# Fitting a helical minibinder to a loop-rich site on an iron-sulphur cluster binding protein

How do you grip a surface made mostly of loops, where prolines and other nonpolar side chains lie among acidic groups and exposed backbone? A binder has to cover the greasy parts without stranding polar atoms that would otherwise bond to water.

The target is a Chloroflexota protein containing the iron-sulphur cluster binding domain of the dihydroorotate dehydrogenase electron transfer subunit, and the binder is a 72-residue, three-helix design. All structures and binding effects here are computed predictions, not measurements.

Target sequence: MATGTGIVLELRLEAEGLSGWIACPPGLHPAPGQYLAASGSDPGDPLPSVLFTSGASNAYAPPVAAGQAALRLAPPLPPAWYAGMPLALRGPLGNGFHMPASARRVALACPAGPPYRLLPLAAQALSQRAAVVVYASAAPAGLPEAVEVLPLDLLTEAPAWADFIALDVCPADLPGLRTQLGLKPHQRPPCQVQALIVTPMPCIGMAECGICAVHTREGWKLACSNGPVFDFNDLEGT

Starting binder: MSEENFEKFDEAALLVLEKAYEYYIEKGDYLKAESIDLMYKKYESLPTPKEKTKYFSKIEKQLKPFIEKYLN

Backbone model:
């Protein structure tokens, strides 16, 4: 974990809120499923913002100064951000996805919306010559041509096909998750499944507020420090 | 802590949480407003003054500007 300075490069209003790009030192770049903590210049706003990457498009990235790299961020971004705004950055934070280099059939799903936070895994999977399927209600813009998009209701078929499944869910999605995957109660999936569980994280891994708790087989764990990515088999209440 | 002293502490803690929540609502930062709301619900759920005081001391850093503005 390191600290550094960044700057807001570009912002775009999406249906899910602001998305955009920041300049960020390469040493702070989060791996898929890891995050950054960002603070702006407003001393009246003490809470850090939690930022997840959505990866860089092959077609476009804004220019940056030497020693920086452009980092694309998943919505929603803080509404007070503006182009040129300086940021204090800390990260990378949390435990990210661990996709095996041997994975050849990768399924990605975000039941609540476009799978922005999973797009870095799509890029990684393609780089290791895996077939990639995104299960979504609508096709997100900017997906590589090689990525196949299927309707979300077909996610029930993914465990029979994939050798690795990555999910982006909130705690409210957990009780129905086995059903969405076409799994019987207590059934082990036939392949590795990992879930990014997105919760409010005002304390950023300090364990001080206790509001980012996730129920696991070993008891309650903090998403901000023990996650936010968990192995599906460790989760309770799915 | 005496019952009277806890009542003063409790009023101050609730005021700070309320003002922090209002701040983020006014800014349109609904993720941070949700964080404050969950802190409030956690604080309220604790059964004893000792547990409430201990919890609030853990979150004071995150609330410092509101504490300084509305309590000092």

Each variant is built on and compared with the reference, meaning the best design so far. Target residues are labelled as such; all others belong to the binder.

## 1. Gln62

Isoleucine in place of Gln62, on helix 3, is favored by the calculation. Glutamine packs against target Leu47; isoleucine does too and also reaches target Cys203. A nonpolar side chain probably suits these neighbors better than an amide. This variant becomes the reference.

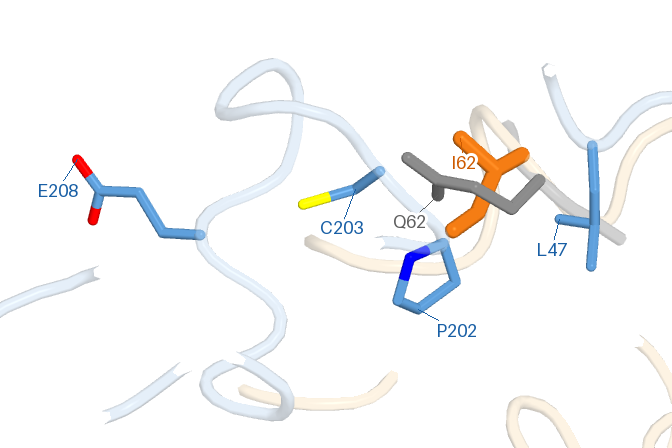
Isoleucine in place of Gln62 near target Leu47 and Cys203, with the old side chain gray, the new one orange and target residues blue. Throughout, dashed lines are the polar contacts of just the one model drawn; the text follows the consensus of the predictions, so the two can differ.

## 2. Tyr24

With tryptophan in place of Tyr24, on helix 1, the design is strongly disfavored. Both rings lie against target Asp45 and Leu47, but only tyrosine hydrogen-bonds to the aspartate. The missing hydroxyl and extra bulk may both matter.

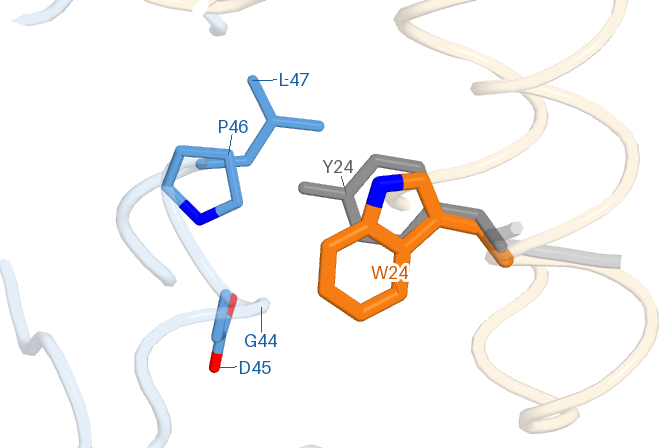
Tryptophan in place of Tyr24 beside target Asp45 and Leu47.

## 3. Lys32

The calculation heavily disfavors glutamate in place of Lys32, on helix 2. Lysine forms a salt bridge with target Asp45 and hydrogen-bonds to target Ser49 and the backbone of target Leu47. Glutamate cannot donate those bonds and would bring like charges together. No reliable binding arrangement emerges.

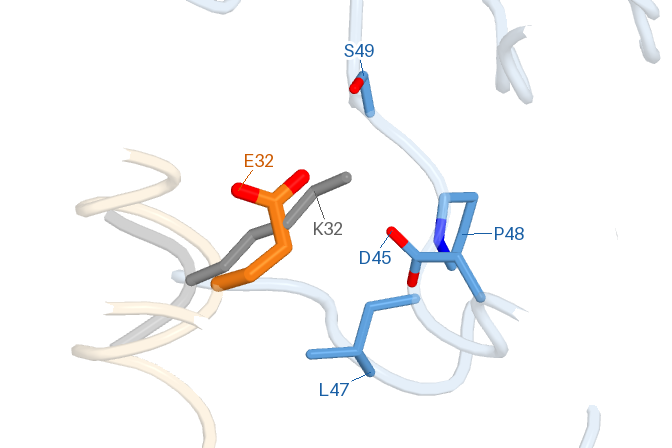
Glutamate in place of Lys32, with target Asp45, Leu47 and Ser49.

## 4. Tyr55

Arginine in place of Tyr55, on helix 3, is favored. It retains the hydrogen bond to the backbone of target Cys209, though the ring's packing is lost. Elsewhere, Tyr24 and Phe66 gain hydrogen bonds to the target backbone, and Leu63 meets target Pro46, so the benefit may come from better overall seating. The new reference carries Ile62 and Arg55.

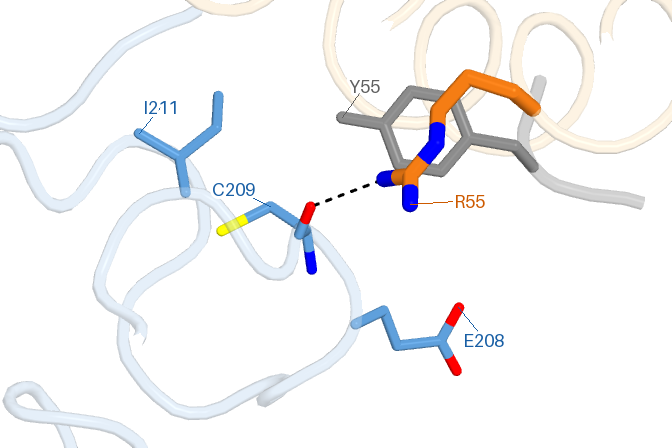
Arginine in place of Tyr55 near target Glu208 and Cys209.

## 5. Ile36 and Pro65

Tyrosine in place of Ile36 (helix 2), together with leucine in place of Pro65 (helix 3), is strongly disfavored. Tyrosine still contacts target Leu47, and leucine rests on target Gly44 and Pro46, which proline only grazes. However, Leu63 leaves target Pro46 and Phe66 loses its backbone bond to target Gly44. Either swap could be responsible.

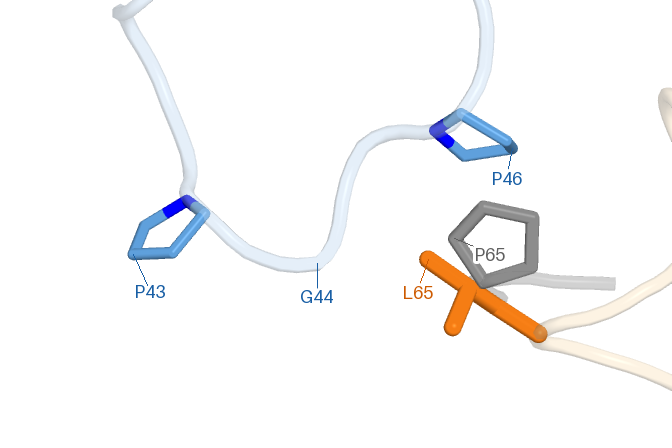
Leucine in place of Pro65 beside target Gly44 and Pro46.

## 6. Pro65

Isoleucine in place of Pro65, on its own, is sharply disfavored by the calculation. Like proline, it hardly reaches the target, yet the contacts that Tyr24, Leu63 and Phe66 gained in variant 4 disappear. Proline may shape helix 3 in a way that positions its neighbors.

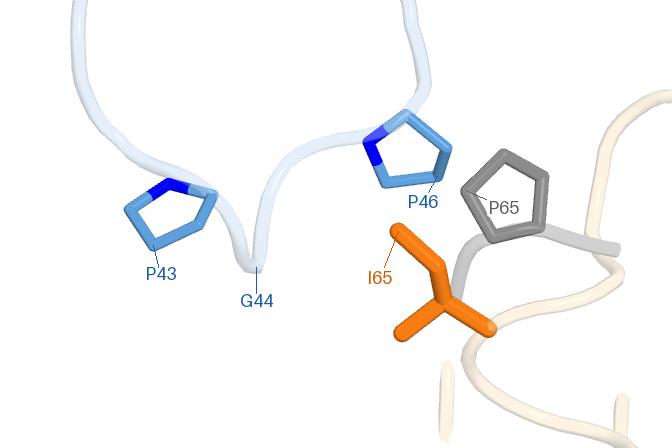
Isoleucine in place of Pro65 near target Pro43 and Pro46.

## 7. Ile36

Leucine in place of Ile36 leaves the prediction essentially unchanged. Both isomers pack against target Leu47, so their branching seems unimportant here. The reference keeps isoleucine.

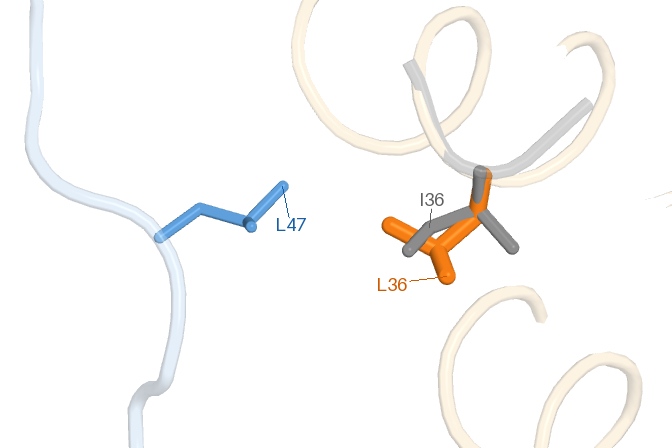
Leucine in place of Ile36 against target Leu47.

## 8. Leu31 and Pro65

The calculation strongly disfavors tryptophan in place of Leu31 (helix 2) combined with phenylalanine in place of Pro65. Tryptophan extends leucine's contact with target Pro76 to target Val50, Val198, Thr199 and Pro200, while phenylalanine covers target Gly44 and Pro46. Meanwhile, Tyr23 loses its hydrogen bond to target Asp42, and Leu63 leaves target Pro46. Broader contact does not ensure a better prediction, though neither swap can be singled out.

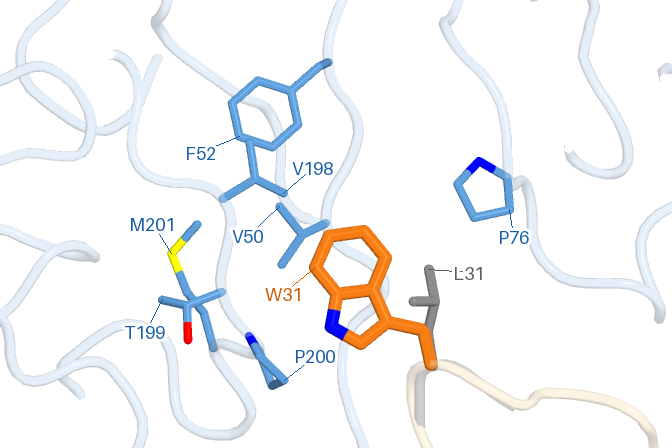
Tryptophan in place of Leu31 among target Val50, Pro76, Val198, Thr199 and Pro200.

## 9. Lys69

Leucine in place of Lys69, on helix 3, is neither favored nor disfavored. It trades a salt bridge with target Asp42 for packing on target Pro43, still touching target Gly44. Lys27 now pairs with that aspartate, which may compensate. The reference keeps Lys69.

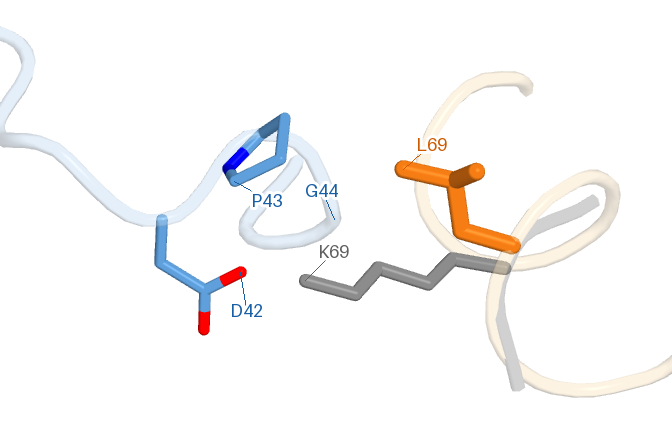
Leucine in place of Lys69 beside target Asp42, Pro43 and Gly44.

## 10. Lys32 and Leu38

Pairing alanine in place of Lys32 with phenylalanine in place of Leu38, both on helix 2, is heavily disfavored. Alanine loses all of lysine's polar bonds and only brushes target Leu47. Phenylalanine keeps leucine's contact with target Ile211 but misses target Pro200. Variant 3 makes the lost lysine a plausible cause, without clearing phenylalanine.

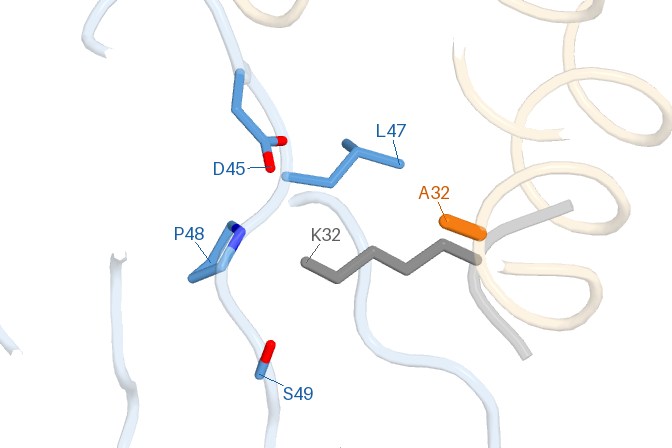
Alanine in place of Lys32, with target Asp45, Leu47 and Ser49.

## 11. Lys32 and Arg55

Isoleucine in place of Lys32, plus tyrosine in place of Arg55, is strongly disfavored by the calculation. No dependable complex is predicted, so there are no new contacts to read. Tyr55 allowed a complex in earlier designs, which suggests that the larger problem is isoleucine's inability to supply lysine's polar bonds.

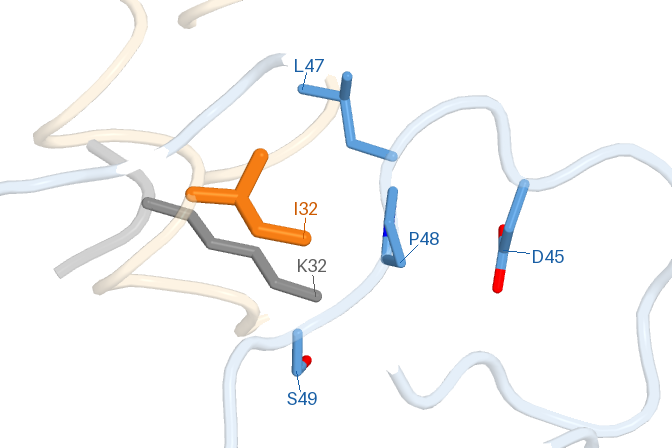
Isoleucine in place of Lys32, with target Asp45, Leu47 and Ser49.

## 12. Lys27

The calculation is indifferent to arginine in place of Lys27, on helix 1. Both are positively charged and only skim target Pro79, so little changes. Lysine stays.

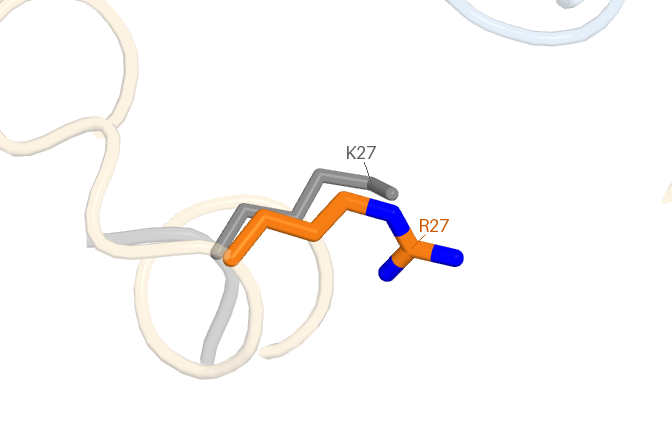
Arginine in place of Lys27, with no target residue close enough to draw.

## 13. Phe66

Aspartate in place of Phe66, on helix 3, is sharply disfavored. The ring's packing on target Pro46 and the backbone bond to target Gly44 give way to glancing contact, and Lys69 and Tyr70 both release target Asp42. A short acid is probably a poor cover for proline, especially on an already acidic loop.

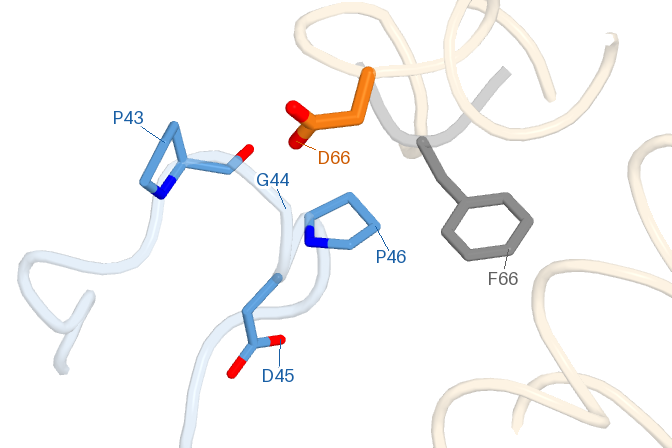
Aspartate in place of Phe66 near target Gly44, Asp45 and Pro46.

## 14. Leu14

Glutamate in place of Leu14, on helix 1, is disfavored by the calculation. Neither residue makes steady contact with the target, so direct contacts don't explain this. Tyr24, Leu63 and Phe66 lose their gains from variant 4, perhaps because the binder's own packing shifts.

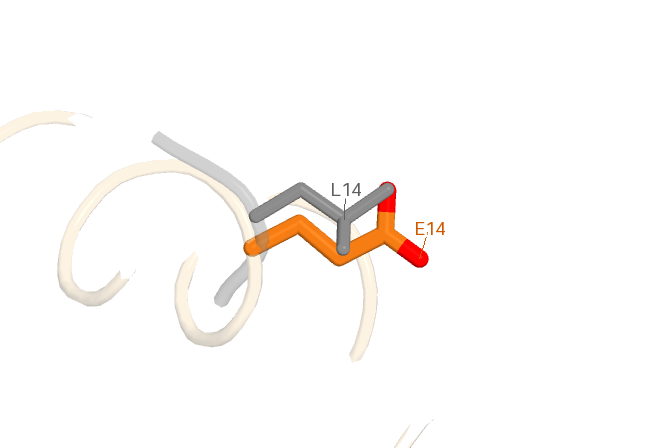
Glutamate in place of Leu14, with no target residue close enough to draw.

## 15. Arg55 and Pro65

The calculation strongly disfavors methionine in place of both Arg55 and Pro65. Met55 lacks a side-chain donor for the backbone of target Cys209 and makes no steady contact. Met65 settles on target Gly44 and Pro46, but Leu63, Phe66 and Lys69 all lose interactions with that loop. Both swaps may contribute.

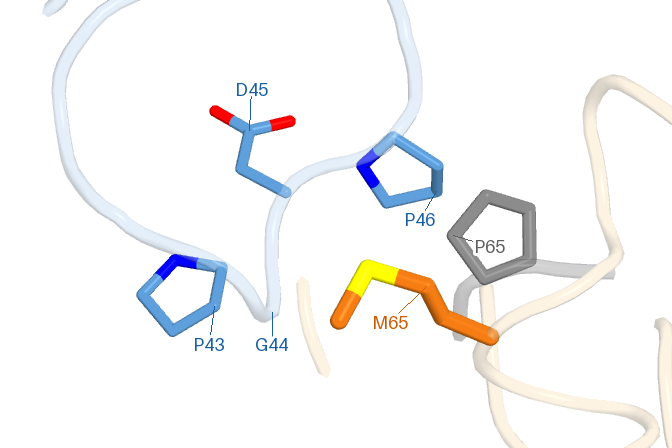
Methionine in place of Pro65 beside target Gly44 and Pro46.

## 16. Leu31

With isoleucine in place of Leu31, the outcome is level with the reference. Either aliphatic side chain covers target Pro76, and leucine is retained.

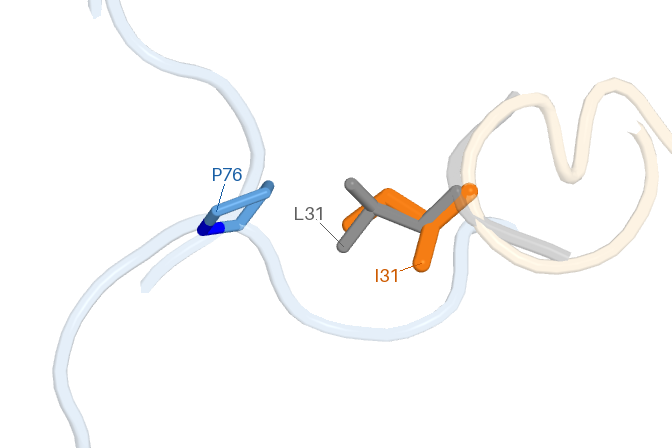
Isoleucine in place of Leu31 against target Pro76.

## 17. Tyr24

Alanine in place of Tyr24 is heavily disfavored. A methyl group cannot reproduce tyrosine's packing or its hydrogen bonds to target Asp45 and the backbone of target Leu47. Ala20 and Tyr23 pick up contact with target Pro46, apparently without making up the loss.

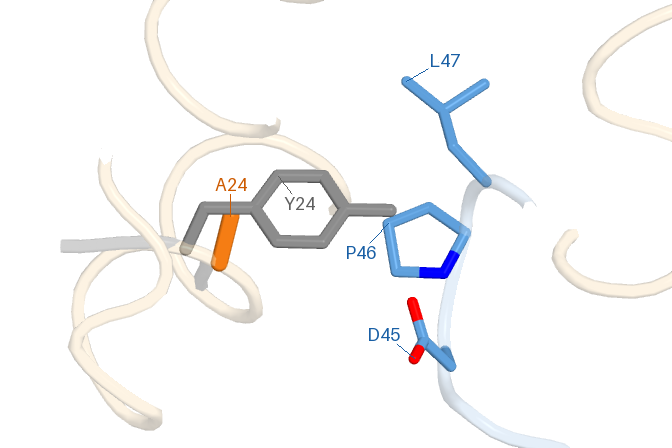
Alanine in place of Tyr24, with target Asp45, Pro46 and Leu47.

## 18. Tyr23 and Lys61

Tryptophan in place of Tyr23 (helix 1), along with isoleucine in place of Lys61 (helix 3), is favored by the calculation. Tryptophan stays against target Asp45 but gives up the hydrogen bond to target Asp42. Where lysine only grazes target Met206, isoleucine packs on it and on target Ala207, which Ile62 now reaches too. Added nonpolar contact may outweigh the polar losses, which include Lys32's salt bridge, but neither swap is tested alone. Both enter the reference.

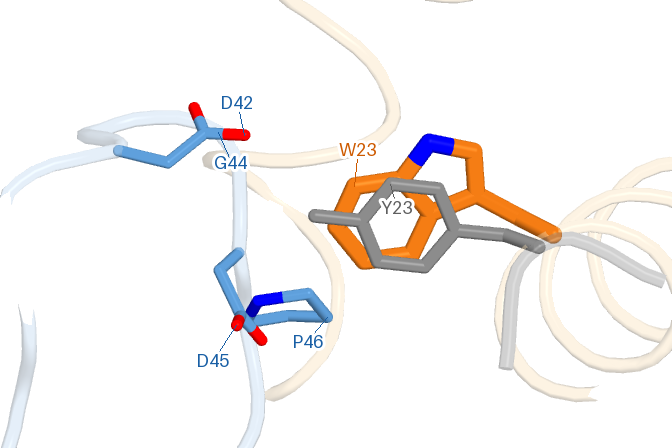
Tryptophan in place of Tyr23 near target Asp42 and Asp45.

## What this target wants from a binder

The best design is variant 18, carrying Trp23, Arg55, Ile61 and Ile62. The calculation favors it greatly over the start and predicts its interface confidently.

Final binder: MSEENFEKFDEAALLVLEKAYEWYIEKGDYLKAESIDLMYKKYESLPTPKEKTKRFSKIEIILKPFIEKYLN

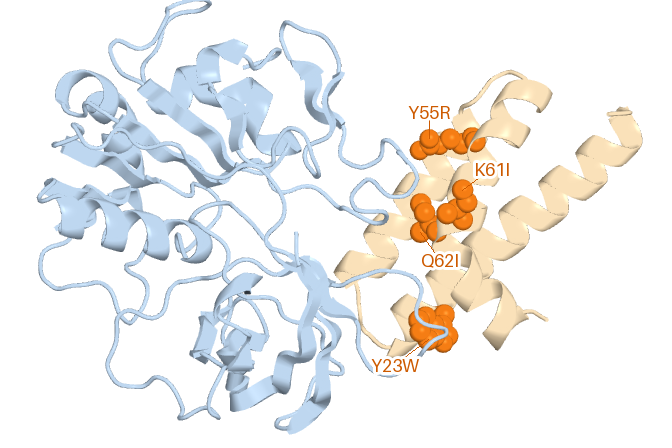
The final complex, with the target pale blue, the binder pale orange and the side chains that differ from the start as orange spheres.

Around target residues 42–49, the predictions favor well-placed hydrogen-bond donors backed by packing. Tyr24 supplies both, and Lys32 bonds to target Ser49 and the backbone of target Leu47, even without its salt bridge. Phe66 and Leu63 cover target Pro46, while Lys69 and Tyr70 engage target Asp42, although leucine is tolerated at 69.

Along target residues 200–211, they favor nonpolar cover from Ile62, and possibly Ile61, alongside the existing Leu38 and Met39. Arginine is preferred to tyrosine at 55, where it bonds to the backbone of target Cys209. At 31 and 36, leucine and isoleucine serve equally well.

The predictions argue against acids at 32 or 66 near the target's aspartates, and against trading Tyr24 for tryptophan or alanine. They also favor leaving Pro65 and Leu14 alone: these residues touch the target little or not at all, yet every variant that replaces them is disfavored.